The target is the hemerythrin domain-containing protein from Comamonadaceae, and the binder is a 71-residue minibinder.

Target sequence: MSDVVPPSHPSSTVNGITRTHGDIIAHLFDLAGLSTSAPLDAAARALAERAIDFFDRTMLAHHGAEEQHLFPAVLALAIDGAEREYVQALVSQLTEEHRKIEALWTELAQRLRLLIQGGTSPATDERIQRLVLDYGDHATREESELLPLCHAILQRAPESKQTQALLAMHREASD

Starting binder sequence: MSKKERTLIEIGRVEREIAIDAAEIKDPEIRQEKLKAANAKKAKYGEDPEAYLKALKEFSEELKEYLRENQ

Modelled complex:
């Protein structure tokens, strides 16, 4: 048990989120390469099964951690006025995007399961493309707008209970 | 951040870029052909992150050139 907290730096929280985005994109990239106009071969089925398993375990947890822990912490530490108003608007937009992305994934996952079982599912390639675009835009918004803001806000208050709780969560989840 | 972690993050960024650029292709058969070609890089180089990243960057440039000439 460590009694010394390494120099606390919000970059580890930011890197964890960026890593999760990369993992999600890698699975979307795999799905985008599937040939859905014909029955899936064994390799394609395994790839789709791995994507379903990953997203069912990871996407909701990732969105939940952001909404229940990261967003409230950053909002609480934001400076009253323009910064807090911006943070509030941004986290509200990202939360709405989470719901839309989750709905798109739920519908796509049903289509993939039909293909895995040897059935047919028209327009699956169009649904994959829509999810790729929407998730890509969402992840880019988080990485370009939210994460630098989180870094700045958390670094201004390194001893705050909000910052320390986030760093503790990251350390626990890393291993 | 380790060099390997930076490479993996860059891979994800280039994969995202390729998938988004491919979505701009209006002909679905050509779009699928490009996405399959991109995924083949992963099968060929995926156990070597640096080689995979290099192959993805080269493919991304080819895809952007295709889009400039055909869009």
């Amino acid at each position: 048990m460590s009694d010394v907290v390494p120099p606390s730096h919000p970059s580890s929280t930011v890197n964890g989120i960026t890593r999760t985005h990369g993992d999600i994109i890698a699975h979307l990239f795999d799905l985008a390469g599937l040939s859905t106009s014909a029955p899936l071969d064994a390799a394609a089925r395994a790839l789709a099964e791995r994507a379903i398993d990953f997203f069912d375990r990871t996407m909701l947890a990732h969105h939940g951690a952001e909404e229940q822990h990261l967003f409230p912490a950053v909002l609480a530490l934001a400076i009253d006025g323009a910064e807090r108003e911006y943070v509030q608007a941004l986290v509200s937009q990202l939360t709405e995007e989470h719901r839309k992305i989750e709905a798109l994934w739920t519908e796509l996952a049903q289509r993939l399961r039909l293909l895995i079982q040897g059935g047919t599912s028209p327009a699956t390639d169009e649904r994959i493309q829509r999810l790729v675009l929407d998730y890509g835009d969402h992840a880019t918004r988080e990485e370009s707008e939210l994460l630098p803001l989180c870094h700045a806000i958390l670094q201004r208050a390194p001893e705050s209970k909000q910052t320390q709780a986030l760093l503790a969560m990251h350390r626990e989840a890393s291993d | 951040m380790s060099k390997k972690e930076r490479t993996l993050i860059e891979i994800g960024r280039v994969e995202r870029e390729i998938a988004i650029d491919a979505a701009e292709i209006k002909d679905p058969e050509i779009r699928q052909e490009k996405l399959k070609a991109a995924n083949a890089k992963k099968a060929k180089y995926g156990e070597d992150p640096e080689a995979y990243l290099k192959a993805l960057k080269e493919f991304s440039e080819e895809l952007k050139e295709y889009l400039r000439e055909n869009q």

Every structure and every outcome below is computed; no measured affinities stand behind them, so read each verdict as a prediction.

## Round 1: K36Q/K42A

True or false: the K36Q/K42A variant would outperform the starting design in binding the target? False; it is predicted to underperform. Both positions are on the binder's helix 2. K36 starts with only slight contact to the target's G33 and S35, and as Q36 it gains a hydrogen bond to the backbone of G33. K42 starts in a salt bridge with the target's D30, and A42 touches nothing steadily. A likely reason is that alanine has no charge to offer D30, though the pair was tested together, so the blame can't be assigned. The starting design stays the incumbent.

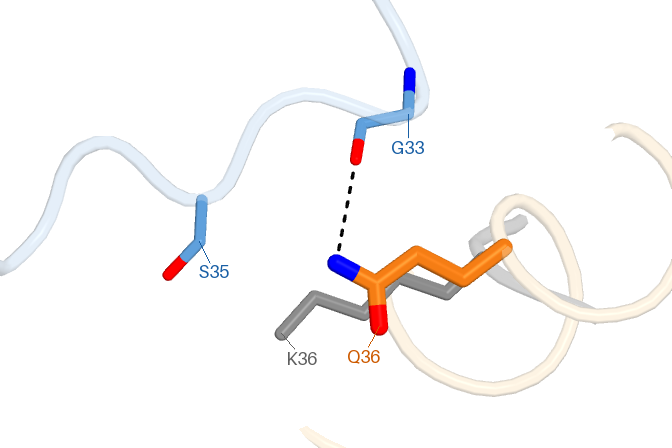
Close-up of K36Q near the target's G33 and S35, with the old side chain in gray, the new one in orange and the target's residues in blue. These views use one predicted model apiece and draw its polar contacts as dashes; some don't hold up in repeat predictions, and the text doesn't count them.

## Round 2: G12F/R16N

We are deciding which designs to keep, so should the G12F/R16N variant bind the target worse than the incumbent? Yes, worse, by the prediction. Both substitutions are on helix 1. R16 is a busy residue: it lies against the target's I25 and G136, hydrogen-bonds to T140 and forms a salt bridge with E143. N16 keeps only I25. F12 finds a new neighbor in the target's G22, and the binder's R13 picks up a salt bridge with E143. The shorter, uncharged asparagine probably can't replace what R16 does, but the added phenylalanine may share the blame. The incumbent is unchanged.

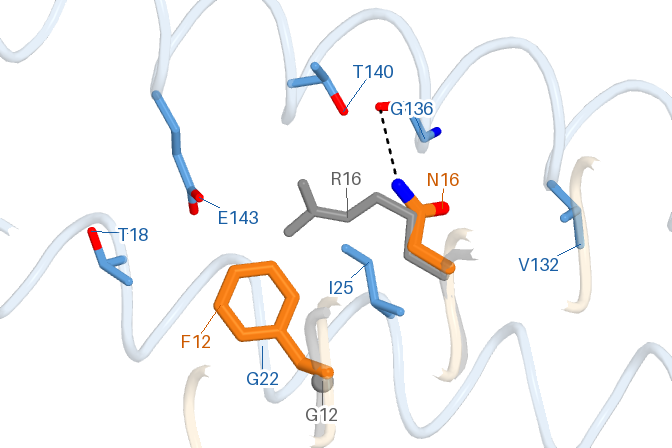
Close-up of R16N and G12F, with the target's T18, G22, I25, V132, G136, T140 and E143.

## Round 3: L8Y/N39Q

Would swapping the incumbent for the L8Y/N39Q variant improve our hit against the target? Yes, the prediction calls it an improvement. Position 8, on helix 1, has no steady contact with the target as leucine or as tyrosine. Position 39, on helix 2, already lies on the target's F29 and hydrogen-bonds to its backbone; Q39 keeps both and adds the backbone of D30. Glutamine's extra length plausibly helps it reach further. Elsewhere, the binder's R13 pairs with the target's E143 and R31 with D125, while L35 settles on G33. The two substitutions were not tested apart, so neither earns sole credit. Both carry forward.

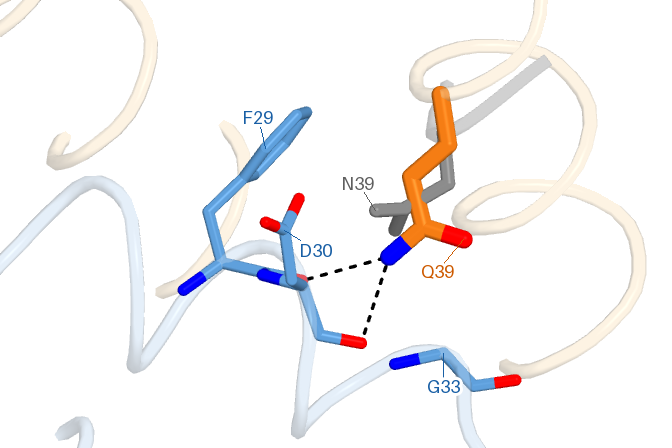
Close-up of N39Q beside the target's F29, D30 and G33.

## Round 4: E15L

Suppose someone swapped in E15L. Would that be an upgrade for binding? No, a downgrade, and a large one in the model. E15 sits on helix 1 against the target's F29. L15 holds on to F29 and adds A26, which looks like a gain for a greasy side chain on a greasy surface. Elsewhere, though, R31 loses its salt bridge with the target's D125 and L35 leaves G33. The local contacts don't explain the size of the drop. E15 stays.

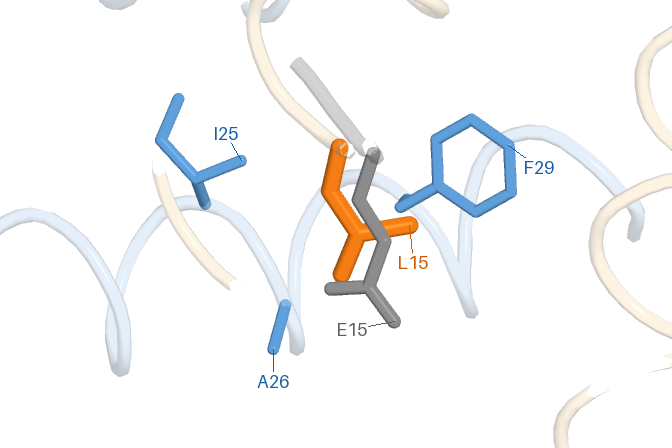
Close-up of E15L against the target's I25, A26 and F29.

## Round 5: R13E

Claim: the R13E variant and the incumbent bind the target about equally. True or false? False; the variant is predicted to bind far worse. R13, on helix 1, forms a salt bridge with the target's E143. E13 has no steady partner, and the losses spread: the binder's I9 leaves T18, and R16 gives up G136 and its hydrogen bond to T140. The likely reason is charge, since the swap places an acid where the target already has one. R13 stays.

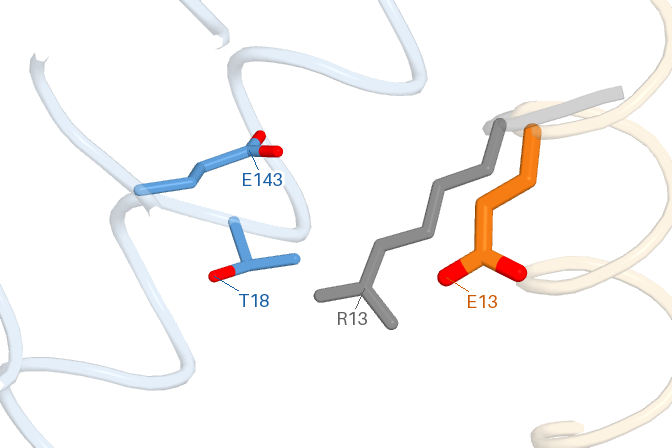
Close-up of R13E near the target's T18 and E143.

## Round 6: R31K

True or false: the R31K variant would outperform the incumbent in binding the target? False; it is expected to underperform badly. R31, on helix 2, pairs with the target's D125 and rests on Q129. Lysine keeps the positive charge, yet K31 makes neither contact. Charge alone therefore seems not to be enough here; arginine's larger, flatter head group may be what holds the two neighbors together. R31 stays.

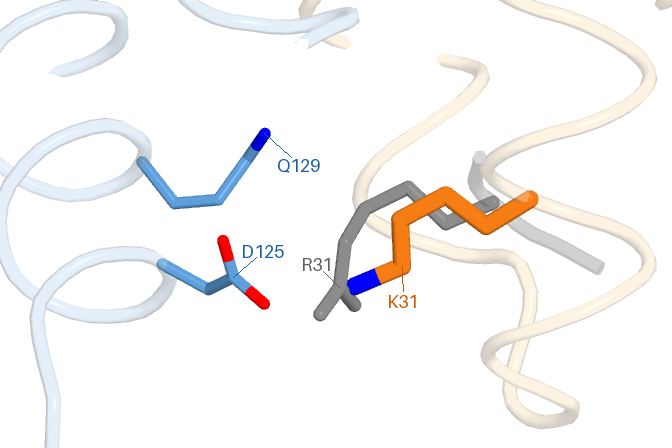
Close-up of R31K near the target's D125 and Q129.

## Round 7: A19D/Q32N

Should the A19D/Q32N variant bind the target worse than the incumbent? Yes, far worse by the model's reckoning. A19, on helix 1, lightly brushes the target's F29 and V132. Q32, on helix 2, hydrogen-bonds to the backbone of G33 and lies on S35. Both new side chains end up without steady contacts, and the binder adopts a different pose. A charged aspartate facing F29 and V132 is a poor chemical match, which may contribute, but the round can't separate it from the shortened side chain at 32. Neither substitution is kept.

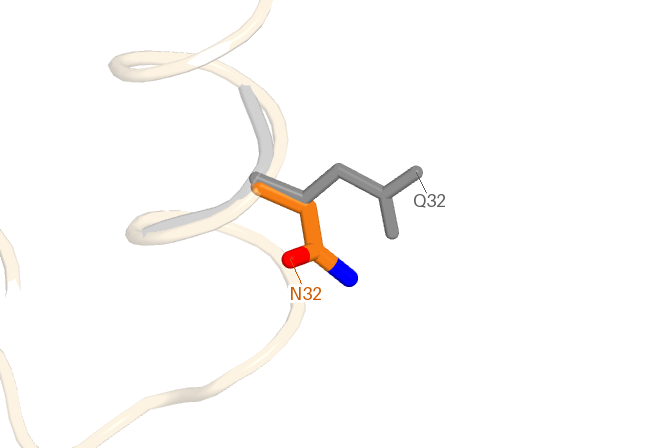
Close-up of Q32N, with the old binder laid onto the new pose and no target residue near enough to be drawn.

## Round 8: A19L

Would swapping the incumbent for the A19L variant improve our hit against the target? Yes, a predicted improvement. Where A19 only grazes the target's F29 and V132, L19 presses against both and reaches L28 too. The binder's Q39 gains G33 and K42 gains F29. There are costs: R16 drops its hydrogen bond to T140, R31 its salt bridge with D125, and L35 its contact with G33. The plausible reading is that a larger hydrophobic side chain suits this hydrophobic patch well enough to outweigh them. A19L joins L8Y and N39Q in the incumbent.

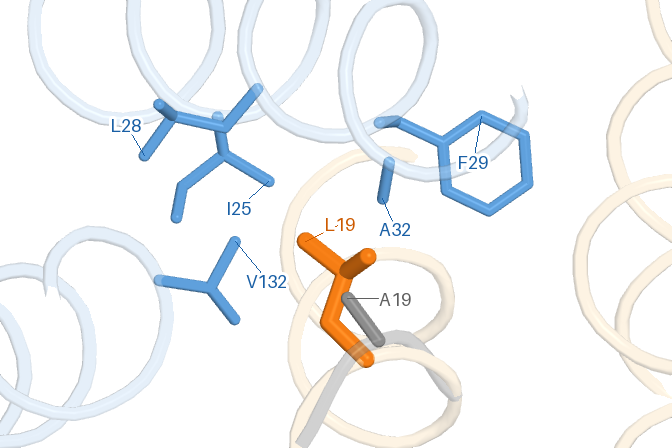
Close-up of A19L against the target's I25, L28, F29, A32 and V132.

## Round 9: Q39D

Suppose someone swapped in Q39D. Would that be an upgrade for binding? No, a steep downgrade in the prediction. Q39 hydrogen-bonds to the backbone of the target's D30 and lies on D30 and G33. D39 merely grazes F29. The pose shifts: M1 trades N15 for H151 and R16 recovers its hydrogen bond to T140, but E15 and I18 both lose F29. Aspartate is shorter than glutamine and negatively charged, which probably sits badly beside the acidic D30. Q39 stays.

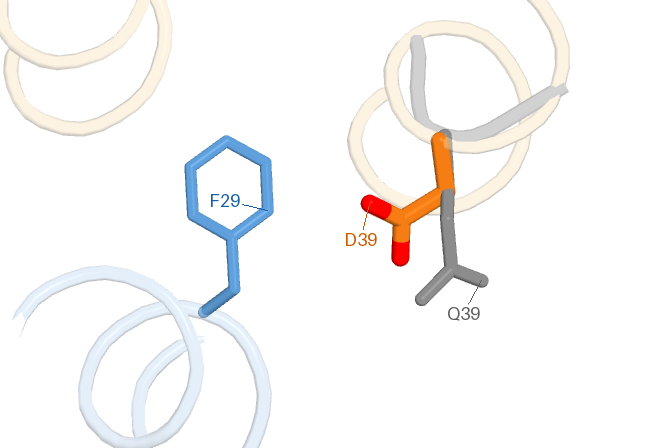
Close-up of Q39D near the target's F29, with the old binder laid onto the new pose.

## Round 10: E15M

Claim: the E15M variant and the incumbent bind the target about equally. True or false? False; the variant is predicted to bind much worse. E15 touches the target's F29; M15 touches F29, A26 and I25. Nearby, Q39 gains F29 while K42 loses it. As with leucine at this position, more hydrophobic contact comes with a much poorer prediction, and the contacts don't say why. Both replacements remove a negative charge, which may matter, but that is a guess. E15 stays.

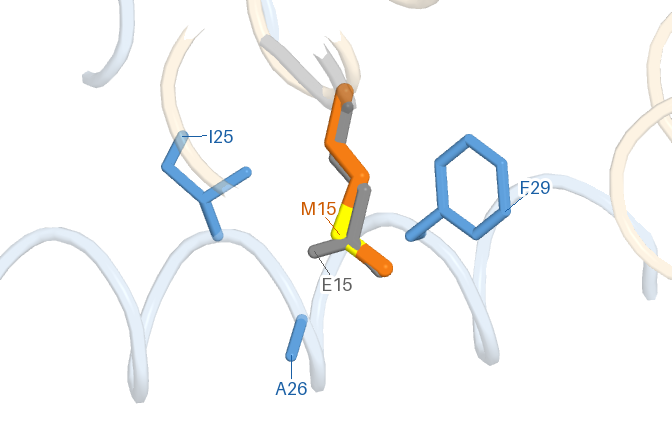
Close-up of E15M against the target's I25, A26 and F29.

## Round 11: Q32R

True or false: the Q32R variant would outperform the incumbent in binding the target? True; it is predicted to outperform it. Oddly, the substituted residue loses ground. Q32 hydrogen-bonds to the backbone of the target's G33 and L34, while R32 has only a passing touch on G33. The pose shifts, and the gains appear on the binder's first helix and its start: E5 hydrogen-bonds to S11, R16 to T140, and M1 moves from N15 to H151. E15 loses F29 and A23 loses L133. The improvement may come from this resettling rather than from R32's own contacts. Q32R is carried forward.

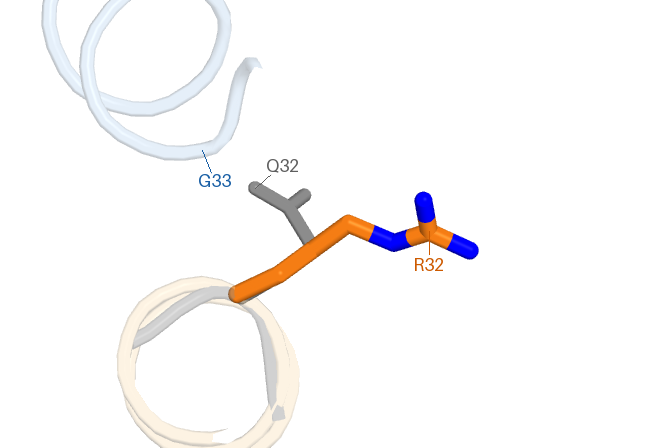
Close-up of Q32R near the target's G33, with the old binder laid onto the new pose.

## Round 12: E5N/R31I

Should the E5N/R31I variant bind the target worse than the incumbent? Yes, far worse according to the prediction. E5, on helix 1, hydrogen-bonds to the target's S11. R31 hydrogen-bonds to the backbone of A32 and L34 and forms a salt bridge with D125. The model can't place the variant reliably, so its new contacts can't be read. Isoleucine can neither pair with D125 nor make those side-chain hydrogen bonds, a likely part of the problem, but E5N changed at the same time. Both original residues stay.

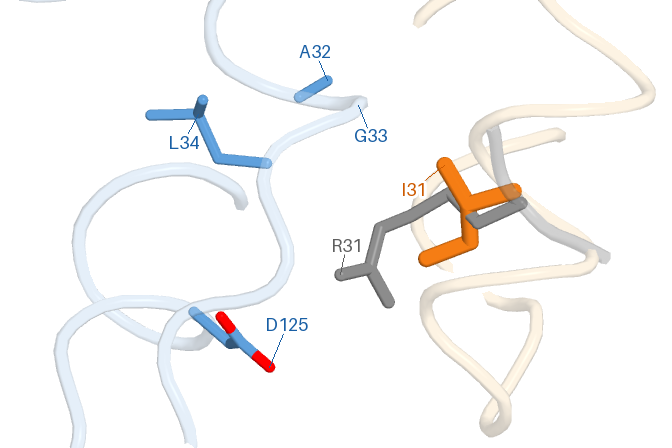
Close-up of R31I laid onto the earlier design's pose, with the target's A32, G33, L34 and D125.

## Round 13: E5S/A38V

Would swapping the incumbent for the E5S/A38V variant improve our hit against the target? No, a serious setback in the prediction. S5 loses the hydrogen bond to the target's S11 and finds no steady replacement. V38, on helix 2, still lies on F29, just as A38 did. The pose shifts: I9 gains T18 and R13 pairs with E143, but M1 leaves H151 and R16 leaves T140. Serine's short side chain may not reach S11, though valine's extra bulk can't be ruled out as a cause. Neither is kept.

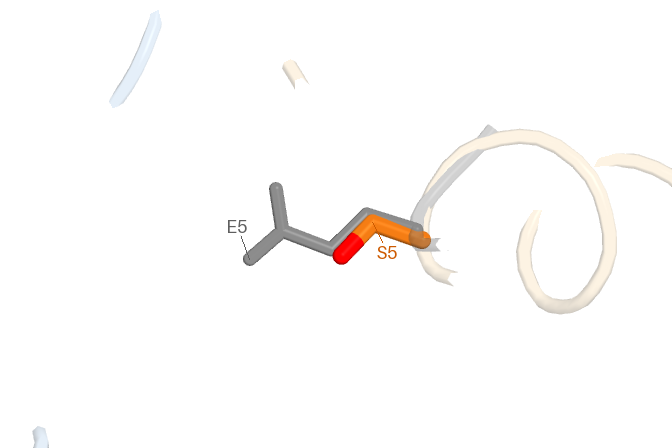
Close-up of E5S, with the old binder laid onto the new pose and no target residue near enough to be drawn.

## Round 14: L19M

Suppose someone swapped in L19M. Would that be an upgrade for binding? No, a large downgrade by prediction. M19 touches the same four target residues as L19: I25, L28, F29 and V132. What changes is the surroundings. The pose shifts, M1 returns from H151 to N15, and E5 swaps its hydrogen bond with S11 for a salt bridge with the target's R19. The contacts at position 19 don't explain the drop, so similar size and greasiness are evidently no guarantee. L19 stays.

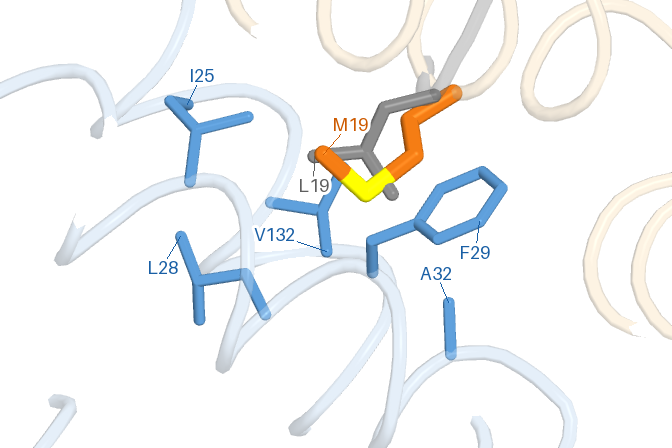
Close-up of L19M against the target's I25, L28, F29, A32 and V132.

## Round 15: E5N/Q39D

Claim: the E5N/Q39D variant and the incumbent bind the target about equally. True or false? False; the variant is predicted to bind far worse. E5 gives up S11, and N5 only skims the target's M1 and S2. Q39 lies on F29 and hydrogen-bonds to D30; D39 keeps just a faint touch on F29. The pose shifts again, with the binder's M1 leaving H151 and R16 leaving T140. A second acid beside D30 is a plausible problem, as it was when Q39D was tried alone, but E5N's share is unknown. Both are dropped.

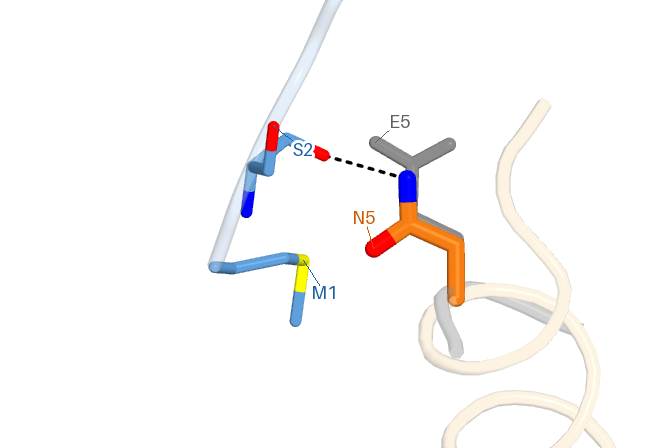
Close-up of E5N near the target's M1 and S2, with the old binder laid onto the new pose.

## Round 16: E5K

True or false: the E5K variant would outperform the incumbent in binding the target? False; it is predicted to underperform by a wide margin. This time position 5 changes alone. K5 loses the hydrogen bond to S11 and gains no steady contact. The pose shifts, M1 leaves H151, R16 leaves T140, and A23 picks up L133. Reversing the charge is the likely culprit, particularly with the target's basic R19 in the neighborhood. E5 stays.

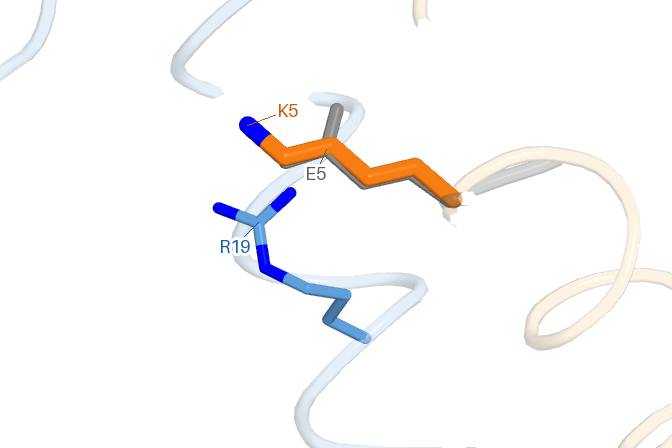
Close-up of E5K near the target's R19, with the old binder laid onto the new pose.

## Round 17: L19G

Should the L19G variant bind the target worse than the incumbent? Yes, far worse, the model predicts. L19 covers the target's I25, L28, F29 and V132. Glycine has no side chain to cover them with, and the model no longer settles on a trustworthy pose. Losing that hydrophobic bulk is the probable reason. L19 stays.

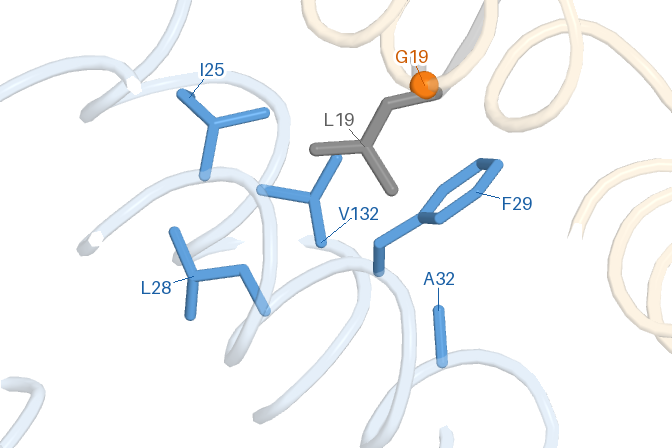
Close-up of L19G beside the target's I25, L28, F29, A32 and V132.

## The best design

The best design overall is the incumbent from round 11, carrying L8Y, N39Q, A19L and Q32R. It is predicted to bind far better than the starting design.

Final binder sequence: MSKKERTYIEIGRVEREILIDAAEIKDPEIRREKLKAAQAKKAKYGEDPEAYLKALKEFSEELKEYLRENQ

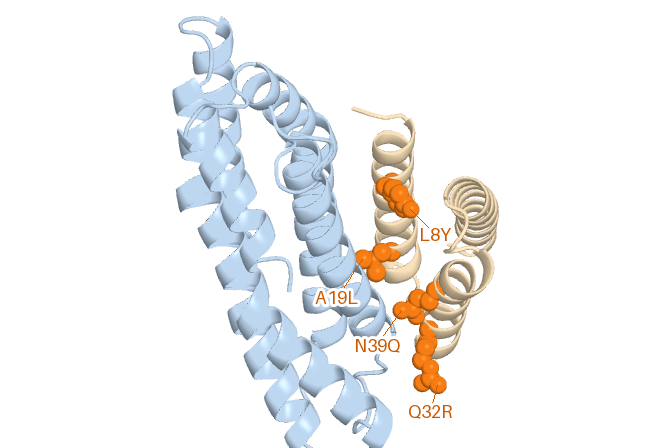
The whole final complex, with the target in pale blue, the binder in pale orange and the side chains that differ from the start as orange spheres.

## What this target wants from a binder

The predictions favor a hydrophobic side chain at position 19, facing the target's I25, L28, F29 and V132. Leucine is the best tried: alanine does less well, and methionine and glycine do far worse. Aspartate also fared badly there, though alongside another change.

Around that patch, they favor well-placed charge. Keep arginine at 31 for D125; even lysine is a poor substitute. Keep R13 basic, since glutamate there is heavily penalized near E143. R16 makes many contacts and looks worth protecting, and K42's pairing with D30 may help, but both were altered only in combination.

Keep glutamate at 5, where lysine alone is costly and asparagine and serine fail in company. Keep it at 15 too, where leucine and methionine both lose despite touching more of the target. At 39, favor glutamine and avoid aspartate beside D30. At 32, arginine is favored over glutamine, for reasons its own contacts don't reveal.

The broader lesson is to match the greasy patch with leucine, answer the target's acids with arginine, and not judge a substitution by its contact list alone.